Antibody substitutions against an IS200-like transposase domain

The target is a bacterial protein containing a transposase IS200-like domain. The site spans helices, strands and a short loop, and the binder is an antibody Fv.

Target sequence: MNKNFATNRRSIRLPGFDYSEYGYYFVTICTYNREPLFGEIINGKIKLNDAGRIVFDEWNNTANIRKNVELDIFTVMPNHFHAIIKINRPVGANTPNEDRAYINTPNEDRAYINTPNEDRAYINTPLQSPKNNLGAIIRGFKSATTTKINLLLNSPGVPVWQRNYYEHIVREEDELNNIRQYILENPHSWVRDENNPKNF

Starting design: VH: QVQLVQSGSELKKPGASVKVSCKASGYLYGMDTMNWVRQAPGQGLEWMGWIEIVDEKPTYAQGFTGRFVFSLDTSVSTAYLQISSLKAEDTAVYYCARSGTVLGKKPTGIGSMDVWGQGTTVTVSS VL: DIQMTQSPSTLSASVGDRVTITCRASQSISFNLAWYQQKPGKAPKLLIYKADRLASGVPSRFSGSGSGTEFTLTISSLQPDDFATYYCQQTYSTIRTFGQGTKLEIK

The predicted pose of the binder on its target:
Amino acid sequence: MNKNFATNRRSIRLPGFDYSEYGYYFVTICTYNREPLFGEIINGKIKLNDAGRIVFDEWNNTANIRKNVELDIFTVMPNHFHAIIKINRPVGANTPNEDRAYINTPNEDRAYINTPNEDRAYINTPLQSPKNNLGAIIRGFKSATTTKINLLLNSPGVPVWQRNYYEHIVREEDELNNIRQYILENPHSWVRDENNPKNF
Amino acid sequence: QVQLVQSGSELKKPGASVKVSCKASGYLYGMDTMNWVRQAPGQGLEWMGWIEIVDEKPTYAQGFTGRFVFSLDTSVSTAYLQISSLKAEDTAVYYCARSGTVLGKKPTGIGSMDVWGQGTTVTVSS
Amino acid sequence: DIQMTQSPSTLSASVGDRVTITCRASQSISFNLAWYQQKPGKAPKLLIYKADRLASGVPSRFSGSGSGTEFTLTISSLQPDDFATYYCQQTYSTIRTFGQGTKLEIK
């Protein structure tokens, strides 16, 4: 038999992927107009109100719904939120073995597409860049907290967060530990914090 | 690094109370929880509940909502389990265990109990 | 509450064997499963979290797999130090639950 059809084996490496984007990200999200919506600092410790509790719980829930995400240190401040989040490579994403090329999963029917189970998608779905994944995480977090806080406060349509957020990929262990210390100490340093309205 | 050191074994009569302490040496972060786990003699592990460090809010598993009270004294980094009206079936080893995101400089897993106390044996006999 | 069922209850194996312990959840818990090892007279030790992620300091002969309702812990080449009882735990619900345990006996 002659080989008169091209072998259409797909590459297991996706074009445009920057694998250096996996790792630790430092994020800061500020409230709309720096309003102290989440609680107050008492004796160097955050005392969360109900809105602040919603923020705290929703961030923790990110780890339960996203397999390739690990939460590091975070803090809920009266008018901003700091966190470190680690975005890991999906299992098998960094193996160059041709055995990874494609595993035909039995759950390709419409029922699989309609379920939020990511097991089939994990094996056969194109990898998303870590930066796009972070954006989706932050948008989901901001949306969920906004919905729940506005329900709590009976304030439909009122913005909770500023539109943008600060993000920074952390590539050095010393920098990571410095940021961890900064986040840990943020409640104790509130009096001198640049986000504290008393220091405007 | 966090270590958890529990108070010593207790021998009690039915109807008495006991308070088990669990002292953390090192940082307990506000996002951490302190879990309590019971293991009756020859039995498996049973999750009793946890207390959240950030606001000292306890959550109890079904079956532990009555005589069992979790508390914190953050000034001395100590969690407490108090059991009132002790019964013979309360005889067990009681563990504290933290759940957190960081141990030293490394992630440890989300919602998993990564640091355990050595256990406190409570014996209730008449 | 979510029920966690382990099998087998007791497992005997020789050093060097590949062993597998199964954990089944009464409902989908996605990947939210942890495995613990407990040696006699000692506190449990975390082995695996998120179904397949190895905890720090745990030997690479340990591995986890599964999602949804069925999960496995595998020891690829059993060592004398692996004699212990193993527990799974779901971390999906706020109310955590353990499996009943699997005692691994060497020999």

All structures and outcomes here come from computation, with nothing measured in an experiment. Numbering is sequential along each chain rather than by an antibody scheme. Binder residues carry the label VH or VL, and unlabelled residues are the target's.

At the centre of the site, the loop from R66 to N68 leads into a strand from V69 to F74. Nearby helices supply R53, F56, N64, E173, R180 and L184. Each mutant is compared with the working design, the best one so far.

Does combining VH E52D, VL N32Y and VL K50M loosen the binder's hold on the target?

Prediction: Yes, greatly, and the mutant has no reliable placement. In the working design, VH E52 forms a salt bridge with R53, VL N32 hydrogen-bonds to the backbone of N64, and VL K50 to the backbone of A63, R66 and V69. Methionine cannot replace lysine's bonds, but no single substitution can be blamed. All three are discarded.

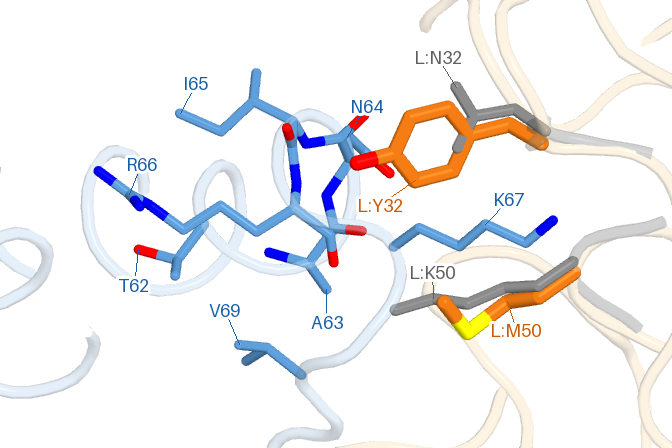
VL K50M and VL N32Y are laid onto the earlier pose near target A63, N64, R66 and V69, with old side chains gray, new ones orange and target residues blue. Only one of the repeated predictions is pictured each time, with dashes for its possible hydrogen bonds; the text goes by what most predictions agree on, which may be fewer bonds.

What is the verdict on VH P107L?

Prediction: Highly detrimental, so proline stays. This CDR-H3 residue rests against Y24, E70 and K86, whereas the leucine mutant finds no dependable pose. Leucine may fit the spot poorly or alter the loop's shape.

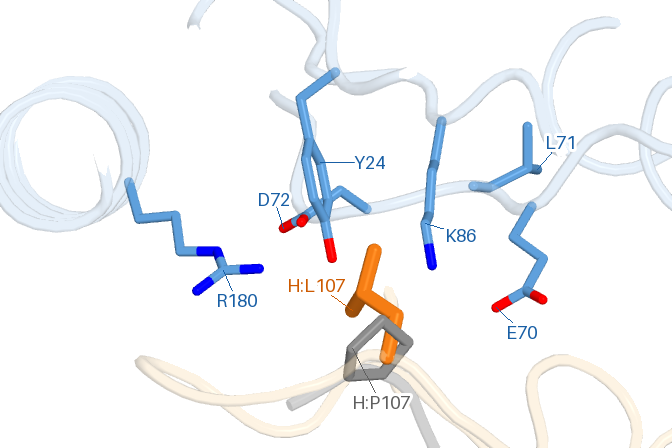
VH P107L is shown with target Y24, E70 and K86.

Does VL R53N push affinity up or down?

Prediction: Far down, and the mutant is dropped. In CDR-L2, arginine hydrogen-bonds to N68 and lies against N88. Asparagine only grazes K67, probably because it is too short to reach those partners. A new contact between VL K50 and K67 does not compensate.

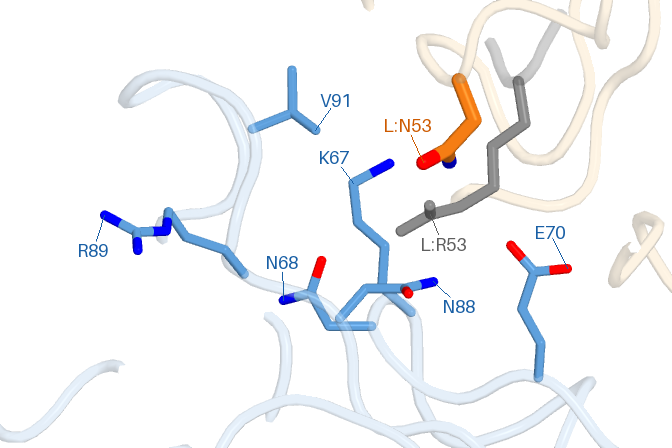
VL R53N is shown with target K67, N68 and N88.

Is the mutant with VH E52K, VH D55E and VH K105S expected to keep, gain or lose binding?

Prediction: Likely to lose a great deal, with no credible pose, so it is set aside. Both CDR-H2 acids originally pair with R53, and VH K105 makes a backbone hydrogen bond to R180. Lysine at VH 52 could repel R53, although its effect is not separated from the others.

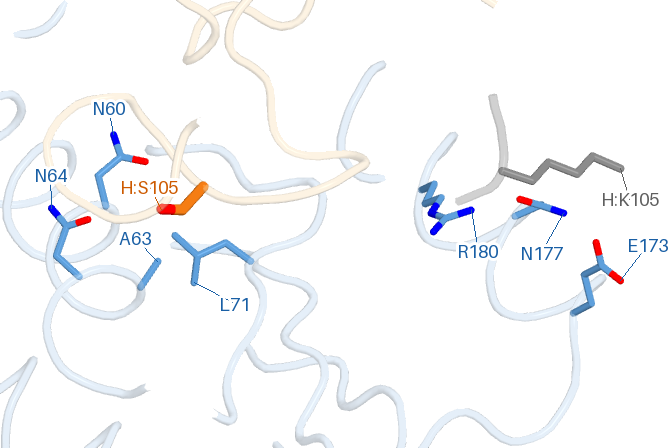
VH K105S is laid onto the earlier pose near target E173, N177 and R180.

If VH M31Q is the only difference from the working design, does binding remain the same?

Prediction: No, it increases. In CDR-H1, methionine sits against F56, I73 and F74. Glutamine keeps these contacts and adds hydrogen bonds to the backbone of D72 and F74, while VH T101 loses its bond to the D72 backbone. An amide of similar length seems to suit a spot where nonpolar side chains border an accessible backbone. This becomes the working design.

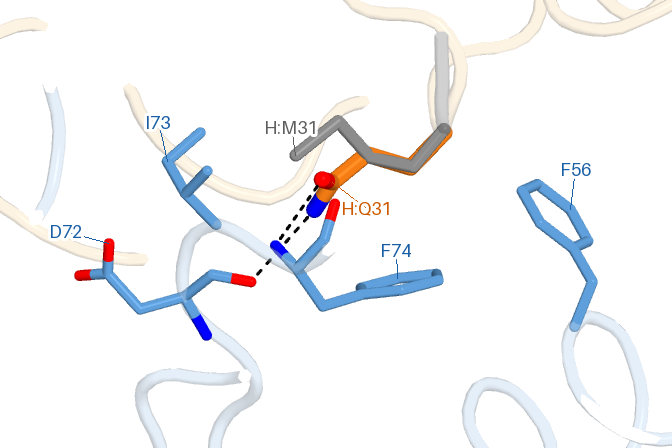
VH M31Q is shown with target F56, D72, I73 and F74.

True or false: VL D52S strengthens binding.

Prediction: False; binding gets much weaker, so aspartate stays. This CDR-L2 acid forms a salt bridge with K67, while neutral serine merely brushes K67 and V91. VH T101 also loses contact with L71, and VH K105 its bond to R180. The charge pair may help seat the whole Fv.

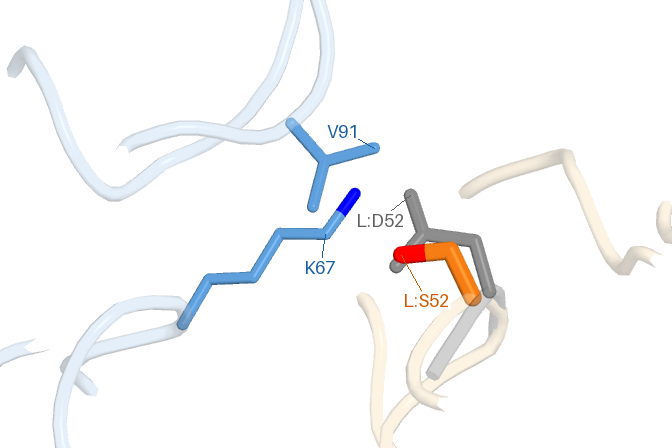
VL D52S is shown with target K67 and V91.

Does VH Y29E reduce the binder's hold?

Prediction: Yes, severely, and no trustworthy pose remains. The CDR-H1 tyrosine covers I73 and L184. Glutamate would replace its ring with a charge beside two hydrophobic side chains, a likely mismatch. Tyrosine is retained.

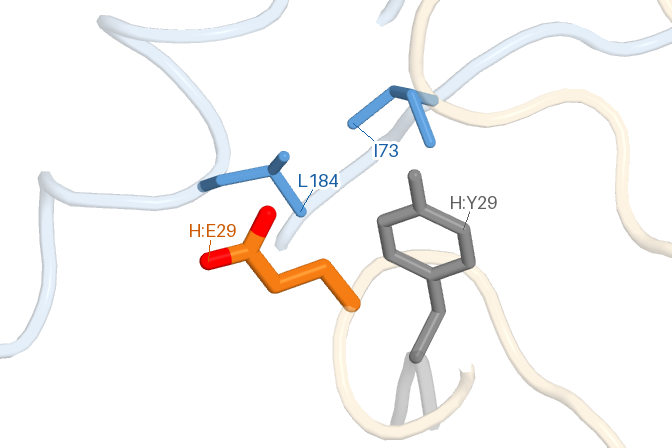
VH Y29E is laid onto the earlier pose beside target I73 and L184.

How should VL R53Y be judged?

Prediction: Beneficial. In the current working design, the arginine's only steady contact is with V91. Tyrosine lies against K67 and E70 and hydrogen-bonds to N88 and the K67 backbone. A broad ring with a polar tip appears to serve both packing and bonding here. The substitution is carried forward.

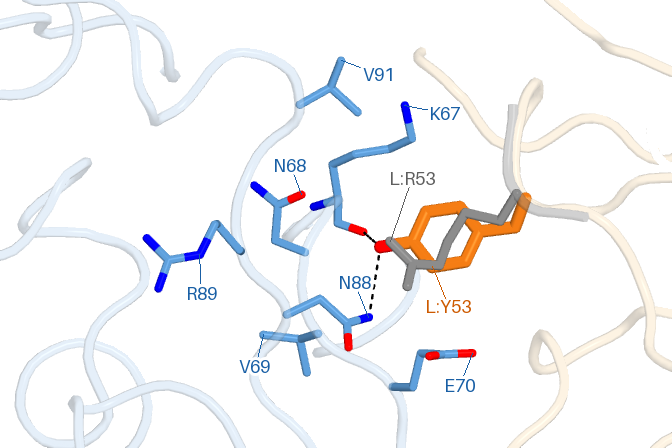
VL R53Y is shown with target K67, E70, N88 and V91.

Which way do VH V54I, VH K105N and VH P107V together move affinity?

Prediction: Up. VH I54 contacts F56, as valine does. VH N105 exchanges lysine's packing and salt bridge with E173 for a hydrogen bond, keeping the backbone bond to R180. VH V107 still meets Y24 and E70 but trades K86 for D72. Elsewhere, VH T101 gains a bond to the L71 backbone and VL N32 stops packing against N64. This mutant alone cannot apportion credit, and all three enter the working design.

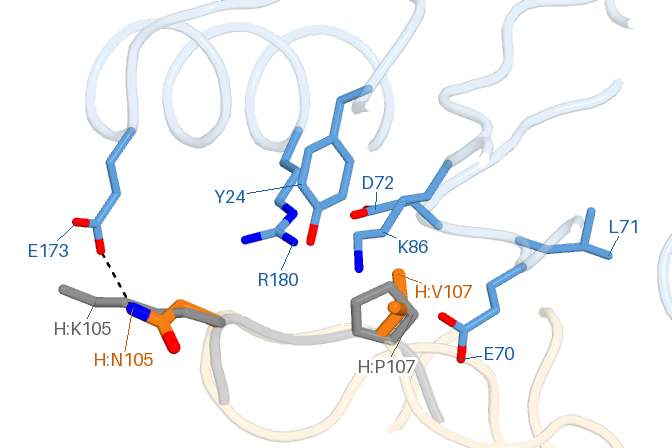
VH P107V and VH K105N are shown with target Y24, E70, D72, E173 and R180.

Should the mutant with VH V107F, VL Y53W and VL T91I keep, gain or lose binding?

Prediction: Likely to lose binding, so none is adopted. VH F107 keeps E70 but gives up Y24 and D72 for L71. VL W53 touches K67 and N88 without tyrosine's hydrogen bonds. VL 91, in CDR-L3, only skims N64 either way. CDR-H3 gains some contacts, but VH T101 loses its backbone partners and VH V102 leaves I73. Either larger ring could contribute to the decline.

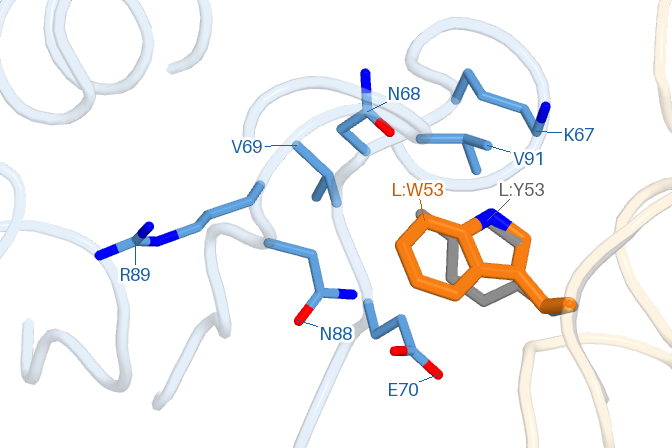
VL Y53W is shown with target K67, E70 and N88.

With VL Y53K as the only change, does binding stay the same?

Prediction: No, it decreases sharply, and tyrosine stays. Lysine touches only K67, another positive residue, forfeiting the hydrogen bonds and the E70 contact. VH T101 and VH V102 again lose contacts with the strand. Since arginine also trails tyrosine, a long, positive side chain seems a poorer fit than the ring and hydroxyl.

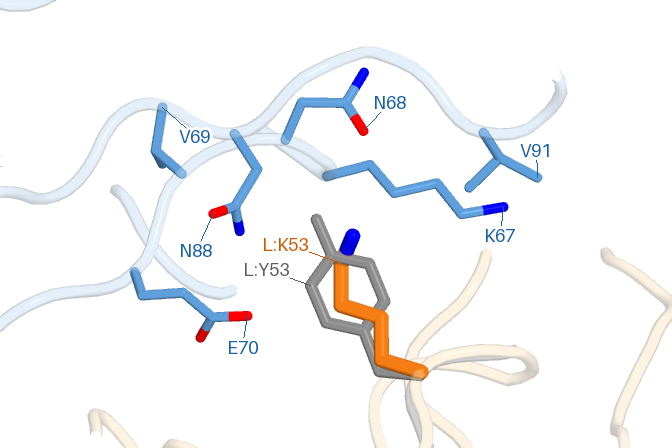
VL Y53K is shown with target K67, E70 and N88.

True or false: VH Y27I, VH E52Y and VH T108Y together strengthen binding.

Prediction: False; binding gets far weaker, and all three are dropped. VH Y27 leans on L184, but isoleucine finds no stable partner. VH Y52 reaches F56 and escapes the like charge of D57, at the cost of the R53 salt bridge. VH 108 remains peripheral near E70, and VH T101 and VH V102 lose strand contacts. Any of these losses may matter.

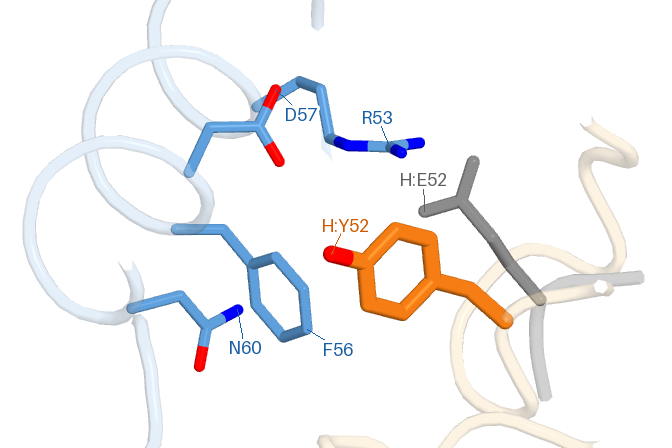
VH E52Y is shown with target R53, F56 and D57.

Does VL Y49H weaken the hold on the target?

Prediction: Yes, the hold is reduced, so tyrosine is kept. This framework residue both rests on E70 and hydrogen-bonds to it. Histidine hardly meets E70, probably for lack of reach, and CDR-H3 loses contacts with D72, I73 and R180 while gaining one with L71.

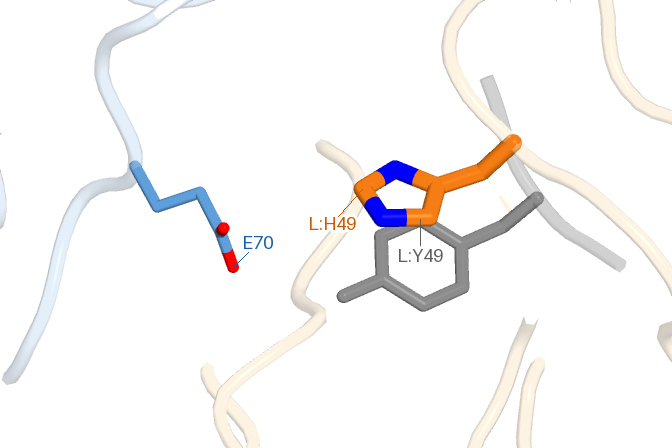
VL Y49H is shown with target E70.

What is the verdict on VH I54V?

Prediction: Detrimental, so isoleucine remains. Both residues touch F56, and the contacts do not explain the difference, though isoleucine's extra carbon may fill the space better. This reversal suggests that VH V54I contributes to the earlier three-substitution gain.

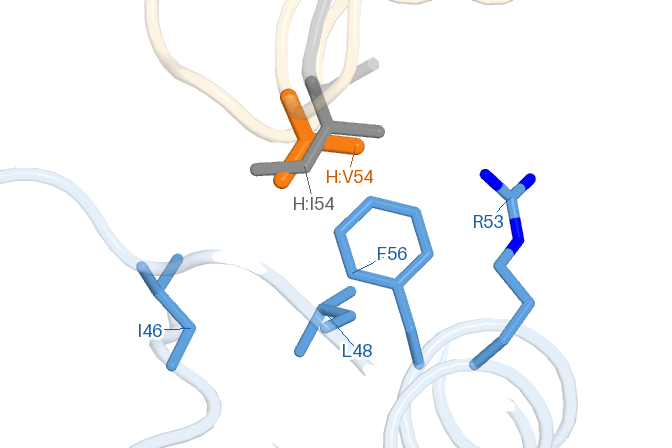
VH I54V is shown with target I46, L48, R53 and F56.

The best design overall carries VH M31Q, VH V54I, VH K105N, VH P107V and VL R53Y. It has a confidently modelled interface and is predicted to bind far better than the start.

Final design: VH: QVQLVQSGSELKKPGASVKVSCKASGYLYGQDTMNWVRQAPGQGLEWMGWIEIIDEKPTYAQGFTGRFVFSLDTSVSTAYLQISSLKAEDTAVYYCARSGTVLGNKVTGIGSMDVWGQGTTVTVSS VL: DIQMTQSPSTLSASVGDRVTITCRASQSISFNLAWYQQKPGKAPKLLIYKADYLASGVPSRFSGSGSGTEFTLTISSLQPDDFATYYCQQTYSTIRTFGQGTKLEIK

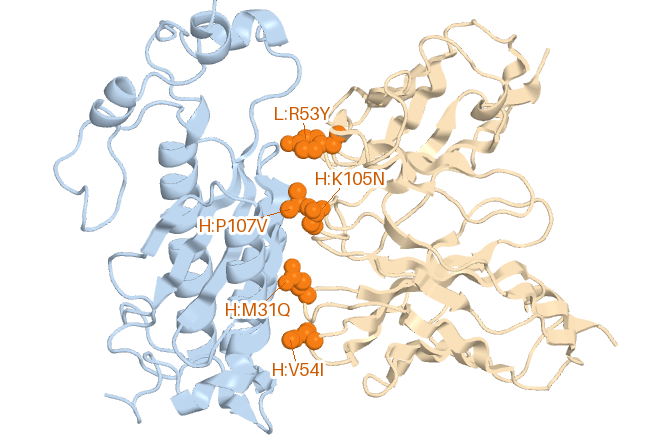
The final complex is shown with the target pale blue, the binder pale orange and side chains that differ from the start as orange spheres.

For this target, the predictions favor side chains that pack and hydrogen-bond at once: glutamine at VH 31 against the D72 to F74 stretch, tyrosine at VL 49 against E70, and tyrosine at VL 53 between K67 and N88. They favor tyrosine at VH 29 over I73 and L184, isoleucine at VH 54 beside F56, and aspartate at VL 52 opposite K67.

The modelled interface also rests on VH E52 and VH D55 pairing with R53, VH Y27 covering L184, and VL N32 and VL K50 bonding to the target backbone. These change only in combinations, so their individual importance is uncertain, as is the benefit of VH N105 and VH V107.

The predictions argue against an acid at VH 29, leucine at VH 107, serine at VL 52, histidine at VL 49, and asparagine or lysine at VL 53.